Client: This site on a phage tail assembly protein from Actinomycetes mixes greasy helical surfaces with a loop rich in aspartates. How does an antibody Fv accommodate both?

The target sequence: MPEKTPQDRKAKDGGHRFTVGGKTYTLPAISEDAAAQIPGGYMYDAAMKPDDDMAQLRLAFATLEAAKPSPAALTALKSLPAPQMLEVIGAWMGESSGSSD

The starting Fv, numbered sequentially along each chain: VH: EVQLVESGGGLVQPKGSLKLSCATSGFTFSDHAMHWVRQAPGKDLEWVARISSKENGSATYYAASVKDRITISRDDSQSMLYLEMNSLRSEDTAMYYCVRLFDDEDPNPNAFWGQGTTLTVSS VL: EIQMTQTTSSLSASLGDRVTISCRASQDFRGVANWYQQQPDGAVKLLIYYTSMLASGVPSRFSGSGSGTDYSLTITNLEQEDIATYFCQQSGFLTMTFGGGTKLEIK

Structure prediction before any mutation:
């Protein structure tokens, strides 16, 4: 089966679910093609500055943009208090490459 | 000469509480995020918690295994890092390390670990 | 969650030998890995950052390499002080993930 069929995409989508105000949203898994669009400089800075919050967040949001979440999911994510937002982002990034590239 | 010195470990009963300290010197403490990492006897190193620099609001982030039982905090005026642990369990028995990671803008990039302090939770 | 695997838990070698310790990341999250040395007394220091860069004060007989998900640490001309446990590590989003360690013994 080609990996691009609707059923194969759903089977490979490990997307991360999170809840805001009783409603559930999904951050989509990042594909290999989308990951290739992340700026190399953000990858470098995050790796060389592991404790620089801004370097980490720039990479995280570039990754999120590459994954193309729905506007509703993105708005919901941004509405969370910062600690909860960081937890969702961290869990999502840890799950984003759950499918084989 | 960056130095990190942990203290406050000891023997504690299950469901007890303990607060670990890390005294720091040799760098501008408030400019750096800090971590706690632990290692149970004969086991892997396990990251526990992070607190961001003062400029980044001292934001906290925890491993899922310890969330809701552990609080990381800092006192920038005294250059001290803390880890308060509650509802202790036998699996919390470990050597606890205070850690500052590297930054490539440092002319001599390095990561710094304290000597560790041991927490033992008796059965 | 990023996982780091060191399939070799212990390794014996002779003084003067060259050894290579392997590590695999469960995902190509950052494309880099760091290496730490833990002495028998528990003291930990950084050896290698960004896959191949030596931390300050580390002898040039240590080297690192790798890309994607596969990383290695090479030690040449083994010396007595190299008896230690070696951990690979990768940073996730605000986190640290460690391999299970490879204990090196000199025989």
């Amino acid at each position: 089966m080609p990996e691009k069929t609707p059923q194969d995409r759903k089977a490979k989508d490990g997307g991360h679910r999170f809840t805001v105000g009783g409603k559930t949203y999904t951050l989509p898994a990042i594909s290999e093609d989308a990951a290739a669009q992340i700026p190399g400089g953000y990858m470098y800075d995050a790796a060389m500055k592991p404790d620089d919050d801004m370097a980490q967040l720039r990479l995280a949001f570039a990754t999120l943009e590459a994954a193309k979440p729905s506007p509703a999911a993105l708005t919901a994510l941004k509405s969370l208090p910062a600690p909860q937002m960081l937890e969702v982002i961290g869990a999502w990034m840890g799950e984003s490459s759950g499918s084989s590239d | 000469e960056v130095q990190l010195v942990e203290s406050g470990g000891g023997l504690v009963q299950p469901k007890g509480s303990l607060k670990l300290s890390c005294a720091t010197s040799g760098f501008t403490f408030s400019d750096h995020a800090m971590h706690w990492v632990r290692q149970a006897p004969g086991k892997d190193l396990e990251w526990v918690a992070r607190i961001s620099s003062k400029e980044n609001g001292s934001a906290t982030y925890y491993a899922a295994s310890v969330k809701d039982r552990i609080t990381i905090s800092r006192d920038d005026s005294q250059s001290m890092l803390y880890l308060e642990m509650n509802s202790l369990r036998s699996e919390d028995t470990a050597m606890y390390y205070c850690v500052r990671l590297f930054d490539d803008e440092d002319p001599n990039p390095n990561a710094f670990w304290g000597q560790g302090t041991t927490l033992t939770v008796s059965s | 969650e990023i996982q780091m695997t060191q399939t070799t838990s212990s390794l014996s070698a002779s003084l003067g030998d060259r050894v290579t310790i392997s590590c695999r990341a469960s995902q190509d999250f950052r494309g880099v890995a760091n290496w730490y040395q833990q002495q028998p007394d528990g003291a930990v220091k950084l050896l290698i950052y960004y896959t191949s860069m030596l931390a300050s004060g580390v002898p040039s007989r240590f080297s690192g390499s790798g890309s994607g998900t596969d990383y290695s640490l090479t030690i040449t001309n083994l010396e007595q002080e190299d008896i230690a446990t070696y951990f690979c590590q990768q940073s996730g989003f605000l986190t640290m993930t460690f391999g299970g360690g490879t204990k090196l013994e000199i025989k």

Consultant: We can compare candidates with the parent sequence, meaning the best design so far. All structures and outcomes here are computed, and no experiment confirms them.

Client: What happens with heavy-chain R100G and light-chain F93N?

Consultant: R100 only grazes the target's D51, while F93 nestles among target Q56, L57, A60, L86, I89, G90 and M93. Predicted binding is much weaker, with no reliable placement of the antibody. Taking a ring from that largely nonpolar patch is plausibly costly, though the mutations' effects cannot be separated.

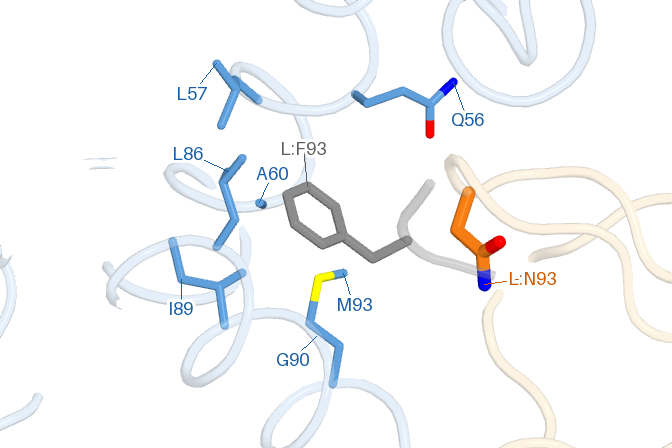
Light-chain F93N overlaid on the parent pose near L57, L86 and M93, with the old side chain gray, the new one orange and target residues blue. In every panel, a dashed line is a polar contact in that particular model; some don't hold up in repeat predictions, and the text doesn't count them.

Client: And light-chain R30E with light-chain Y49W?

Consultant: R30 hydrogen-bonds to target Q56 and touches L59; Y49 rests on target M48. This candidate has weaker predicted binding. E30 merely brushes target M43 and A47, while W49 still meets M48. The lost hydrogen bond may matter, as may adding negative charge against an acidic site.

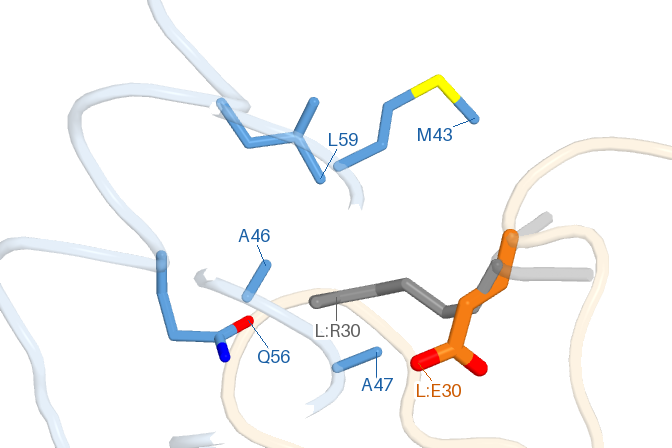
Light-chain R30E with target M43, A47, Q56 and L59.

Client: What about heavy-chain A33R?

Consultant: A33, in CDR-H1, sits against target D51. Predicted binding falls sharply, and no dependable complex emerges. Arginine complements aspartate in charge, but there is probably too little room for it.

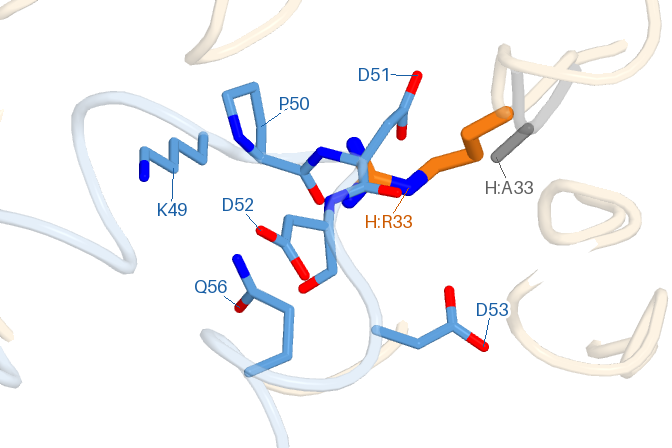
Heavy-chain A33R overlaid on the parent pose beside target K49 through D53.

Client: How does light-chain F93Y fare?

Consultant: It adds a hydroxyl to the CDR-L3 ring lodged between the target's helices. The predicted result is far weaker binding, with the pose left uncertain. That patch may offer the hydroxyl neither space nor a hydrogen-bond partner.

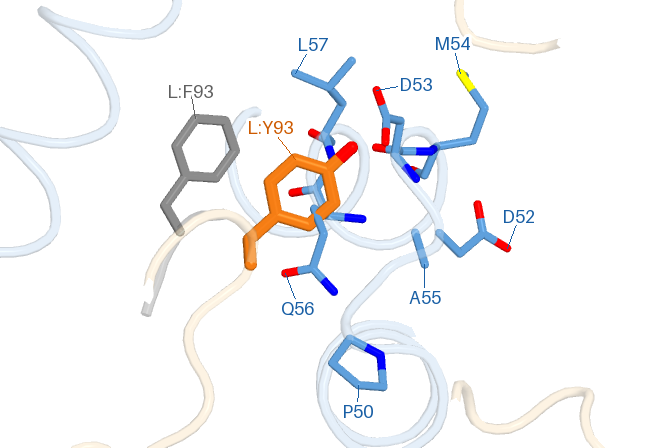
Light-chain F93Y overlaid on the parent pose near target D53, Q56 and L57.

Client: And heavy-chain R100N?

Consultant: The arginine, in CDR-H3, has only that glancing contact with target D51. Binding is predicted to be weaker. N100 makes no consistent target contact, and light-chain Q27 loses its hydrogen bond to the target's G94 backbone. Arginine may shape its loop or supply useful positive charge; the contacts don't settle it.

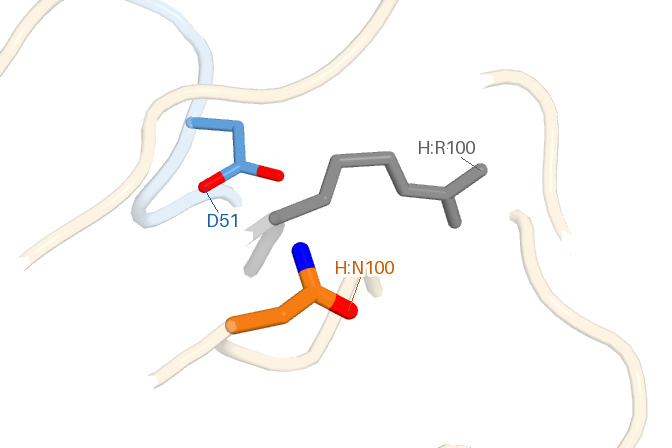
Heavy-chain R100N with target D51.

Client: What does heavy-chain R50L do?

Consultant: R50, in CDR-H2, forms salt bridges with target D51 and D53 and hydrogen-bonds to the D51 backbone. Predicted binding becomes much weaker, and the antibody finds no convincing position. Leucine can make none of those bonds, which likely leaves the aspartates poorly partnered.

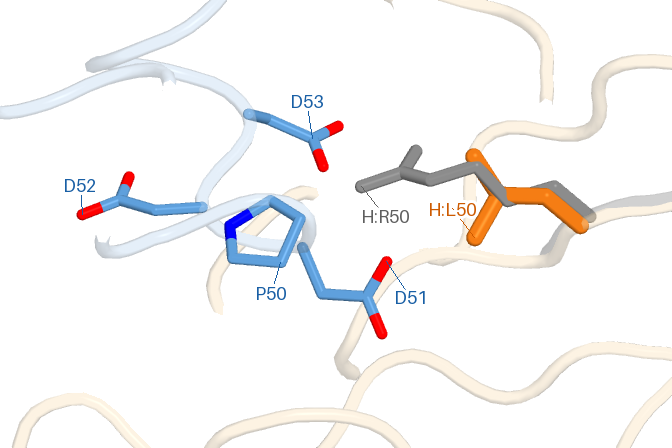
Heavy-chain R50L overlaid on the parent pose beside target P50 through D53.

Client: Take heavy-chain H35N with heavy-chain D103P.

Consultant: H35 hydrogen-bonds to target D51, and D103 lightly touches target M48 and K49. Together the mutations give far weaker predicted binding and no trustworthy pose. The shorter asparagine might not reach D51, or proline might distort CDR-H3.

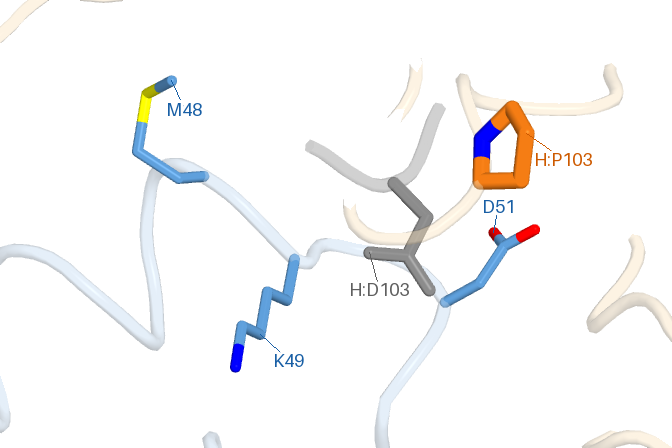
Heavy-chain D103P with target M48, K49 and D51.

Client: What about light-chain F29L and light-chain Y50R?

Consultant: F29 leans on target M93, while Y50 covers target Y44, A47 and M48. Here predicted binding is much weaker, and the arrangement is unresolved. Both mutations remove aromatic rings from nonpolar surfaces, so either could be responsible.

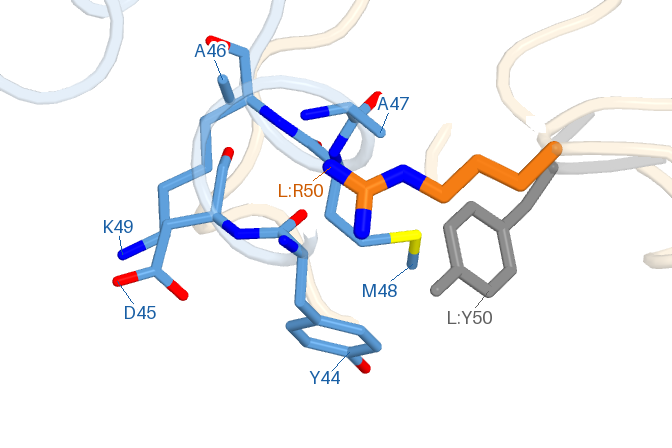
Light-chain Y50R overlaid on the parent pose beside target Y44 through K49.

Client: And light-chain S91N with light-chain L94F?

Consultant: Both are in CDR-L3, where S91 skims target P50 and L94 lies against target Q56. Predicted binding is stronger, making this the parent sequence. F94 spreads over target D53, Q56 and L57, while N91 just brushes A47 and P50. The ring's broader coverage is a likely explanation, although neither mutation appears alone.

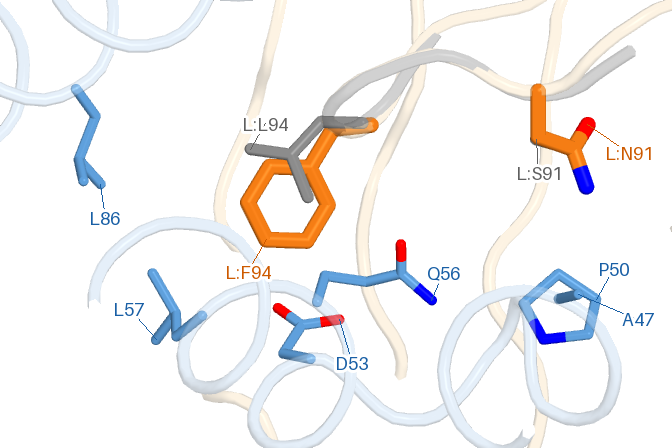
Light-chain L94F and S91N with target A47, P50, D53, Q56 and L57.

Client: How do heavy-chain S52H and heavy-chain F102W compare with that parent?

Consultant: S52 hydrogen-bonds to target D53, and F102 presses on target M48 and P50. The prediction is for much weaker binding. H52 instead bonds to the target's D51 backbone, while W102 keeps the old contacts and bonds to the A47 backbone. The pose shifts, however, and heavy-chain N56 loses target D53, suggesting the added bulk displaces the antibody.

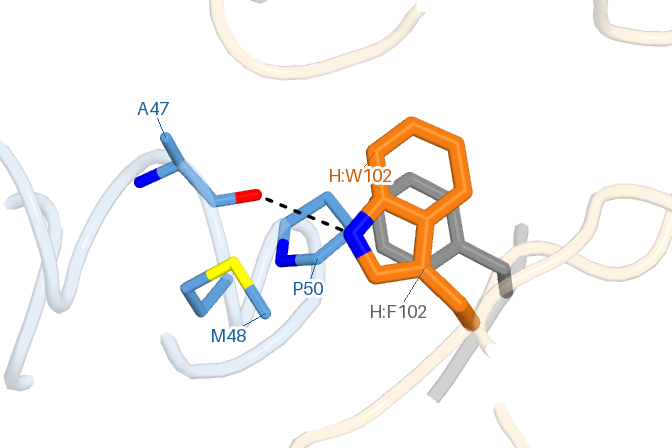
Heavy-chain F102W with target A47, M48 and P50.

Client: What of heavy-chain A33R together with heavy-chain R50H?

Consultant: In this parent, A33 touches target D51 and bonds to it through its own backbone. R50 pairs with target D53 and bonds to the P50 backbone. Predicted binding is far weaker, with no credible docking. Arginine at 33 apparently cannot stand in for R50, and histidine is shorter and mostly uncharged.

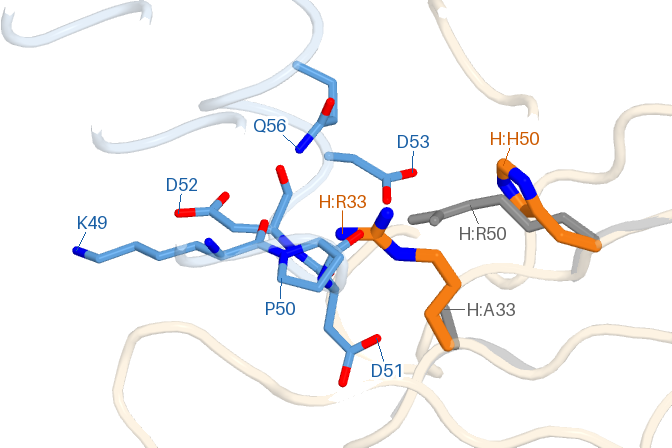
Heavy-chain A33R and R50H overlaid on the parent pose beside target K49 through D53.

Client: And heavy-chain D104V with light-chain M53L?

Consultant: D104 lies against target M48 and K49, whereas M53, in CDR-L2, has no lasting target contact. Stronger binding is predicted, so both mutations enter the parent sequence. V104 and L53 each touch M48, and V104 makes a backbone hydrogen bond with it. Surrounding methionine with nonpolar side chains probably helps, though the credit cannot be divided.

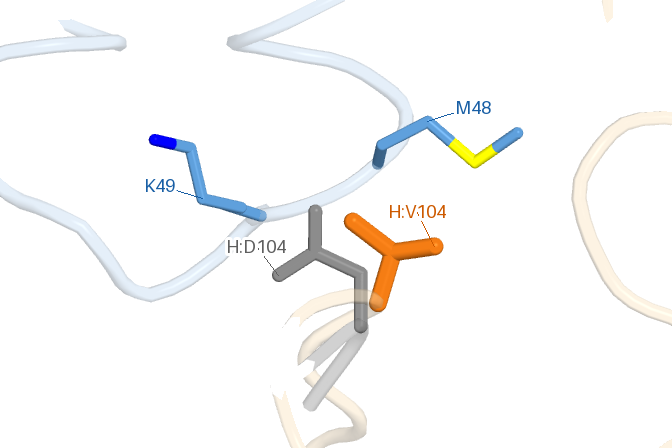
Heavy-chain D104V with target M48 and K49.

Client: What happens with heavy-chain D103S?

Consultant: D103 now rests on target K49. Predicted binding grows stronger, and the parent sequence takes on the serine. S103 only grazes target M48 and K49, but heavy-chain V104 gains contact with K49 and heavy-chain W47 with target S97. A small, neutral, polar residue may let CDR-H3 settle better near the acidic loop. The earlier proline also removes the charge, but restricts the backbone and comes with another mutation.

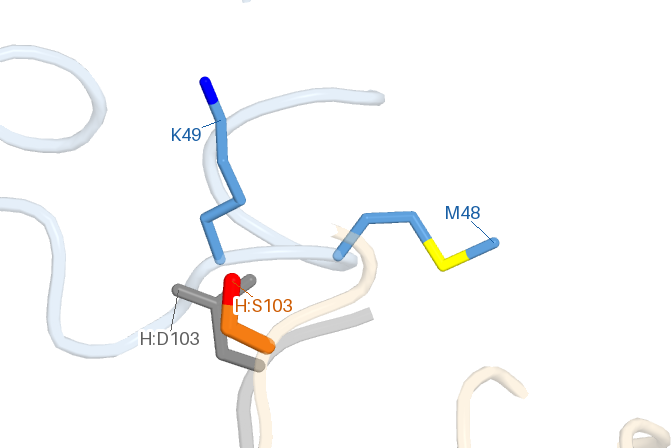
Heavy-chain D103S with target M48 and K49.

Client: How about heavy-chain N56D and heavy-chain S103A?

Consultant: N56 sits on target D53, and S103 has its faint contacts with target M48 and K49. The pair weakens predicted binding. D56 bonds to the D53 backbone but brings its charge close to target D52 and D53, while A103 loses touch with the target. The pose moves and heavy-chain H35 lets go of target D51. Repulsion is plausible, though the alanine may contribute.

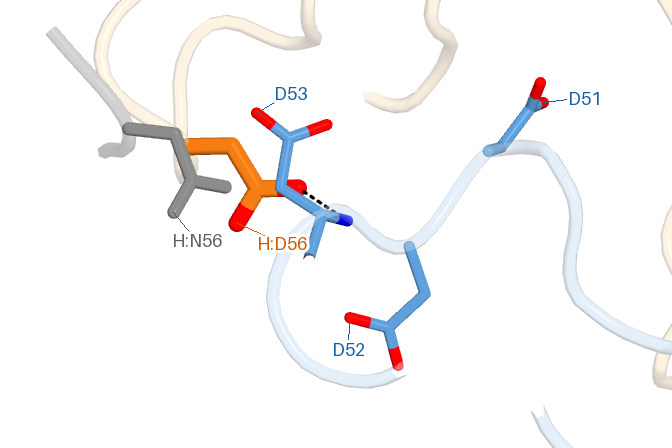
Heavy-chain N56D with target D51, D52 and D53.

Client: And heavy-chain E105D with light-chain F94P?

Consultant: E105 forms a salt bridge with target K49, despite lying near D52; F94 covers target D53, Q56 and L57. Predicted binding drops steeply, leaving no well-defined complex. Aspartate may be too short for the bridge, and proline both removes the aromatic surface and constrains CDR-L3.

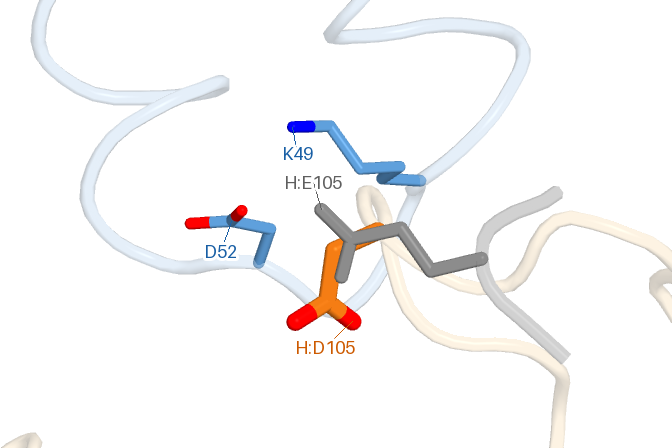
Heavy-chain E105D overlaid on the parent pose near target K49 and D52.

Client: What about heavy-chain S103A with light-chain Y49W?

Consultant: S103 skirts target M48 and K49, and the framework residue Y49 touches M48. This combination is predicted to bind much more weakly. A103 has no consistent contact and W49 stays on M48, but the pose shifts and heavy-chain V104 loses its backbone bond to M48. Tryptophan may crowd that area, or the serine hydroxyl may support CDR-H3; neither mutation is ever isolated.

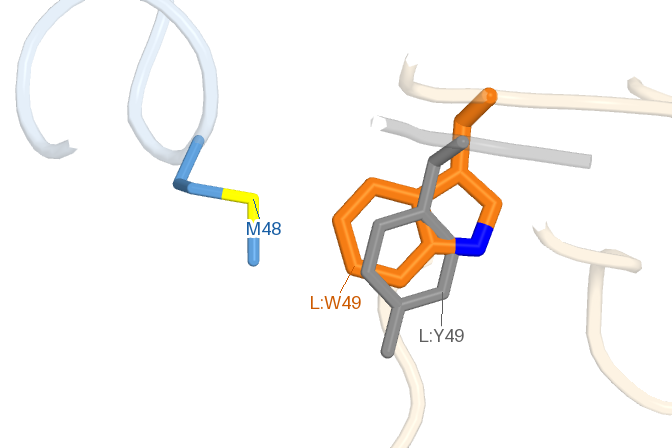
Light-chain Y49W with target M48.

Client: Which design comes out best overall?

Consultant: The one carrying heavy-chain D103S and D104V with light-chain M53L, S91N and L94F. Its predicted binding is much stronger than the starting design's, and its modelled interface is confident.

Its sequence: VH: EVQLVESGGGLVQPKGSLKLSCATSGFTFSDHAMHWVRQAPGKDLEWVARISSKENGSATYYAASVKDRITISRDDSQSMLYLEMNSLRSEDTAMYYCVRLFSVEDPNPNAFWGQGTTLTVSS VL: EIQMTQTTSSLSASLGDRVTISCRASQDFRGVANWYQQQPDGAVKLLIYYTSLLASGVPSRFSGSGSGTDYSLTITNLEQEDIATYFCQQNGFFTMTFGGGTKLEIK

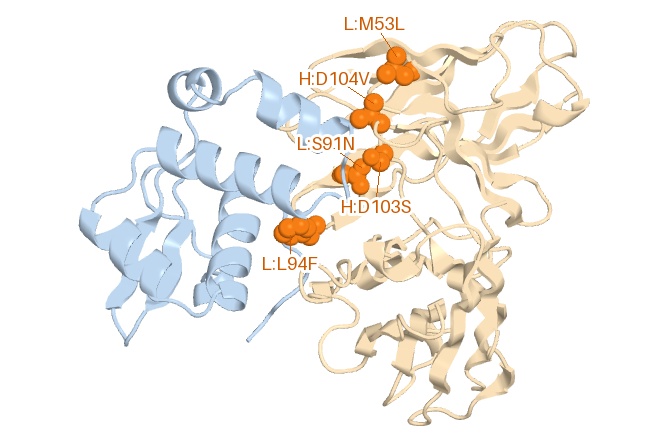
The final complex, with the target pale blue, the binder pale orange and side chains that differ from the start as orange spheres.

Client: So what does this target want from a binder?

Consultant: At the target's D51 and D53, the predictions favor arginine at heavy-chain 50 and a small residue at heavy-chain 33, with heavy-chain H35 and S52 supplying hydrogen bonds. Heavy-chain E105 pairs with target K49, and heavy-chain R100 is worth keeping despite its scant contact.

The patch around target L57, A60 and L86 favors phenylalanine at light-chain 93, and probably another at 94. Target M48 appears to suit a nonpolar surround of heavy-chain F102 and V104 with light-chain Y49, Y50 and L53, while heavy-chain 103 does better as serine than aspartate.

The predictions argue against bulk at heavy-chain 33, polar groups at light-chain 93 and replacing heavy-chain R50. More tentatively, since the evidence comes from paired mutations, they discourage new acidic residues near the target's aspartates, tryptophans beside its M48 and prolines at heavy-chain 103 or light-chain 94.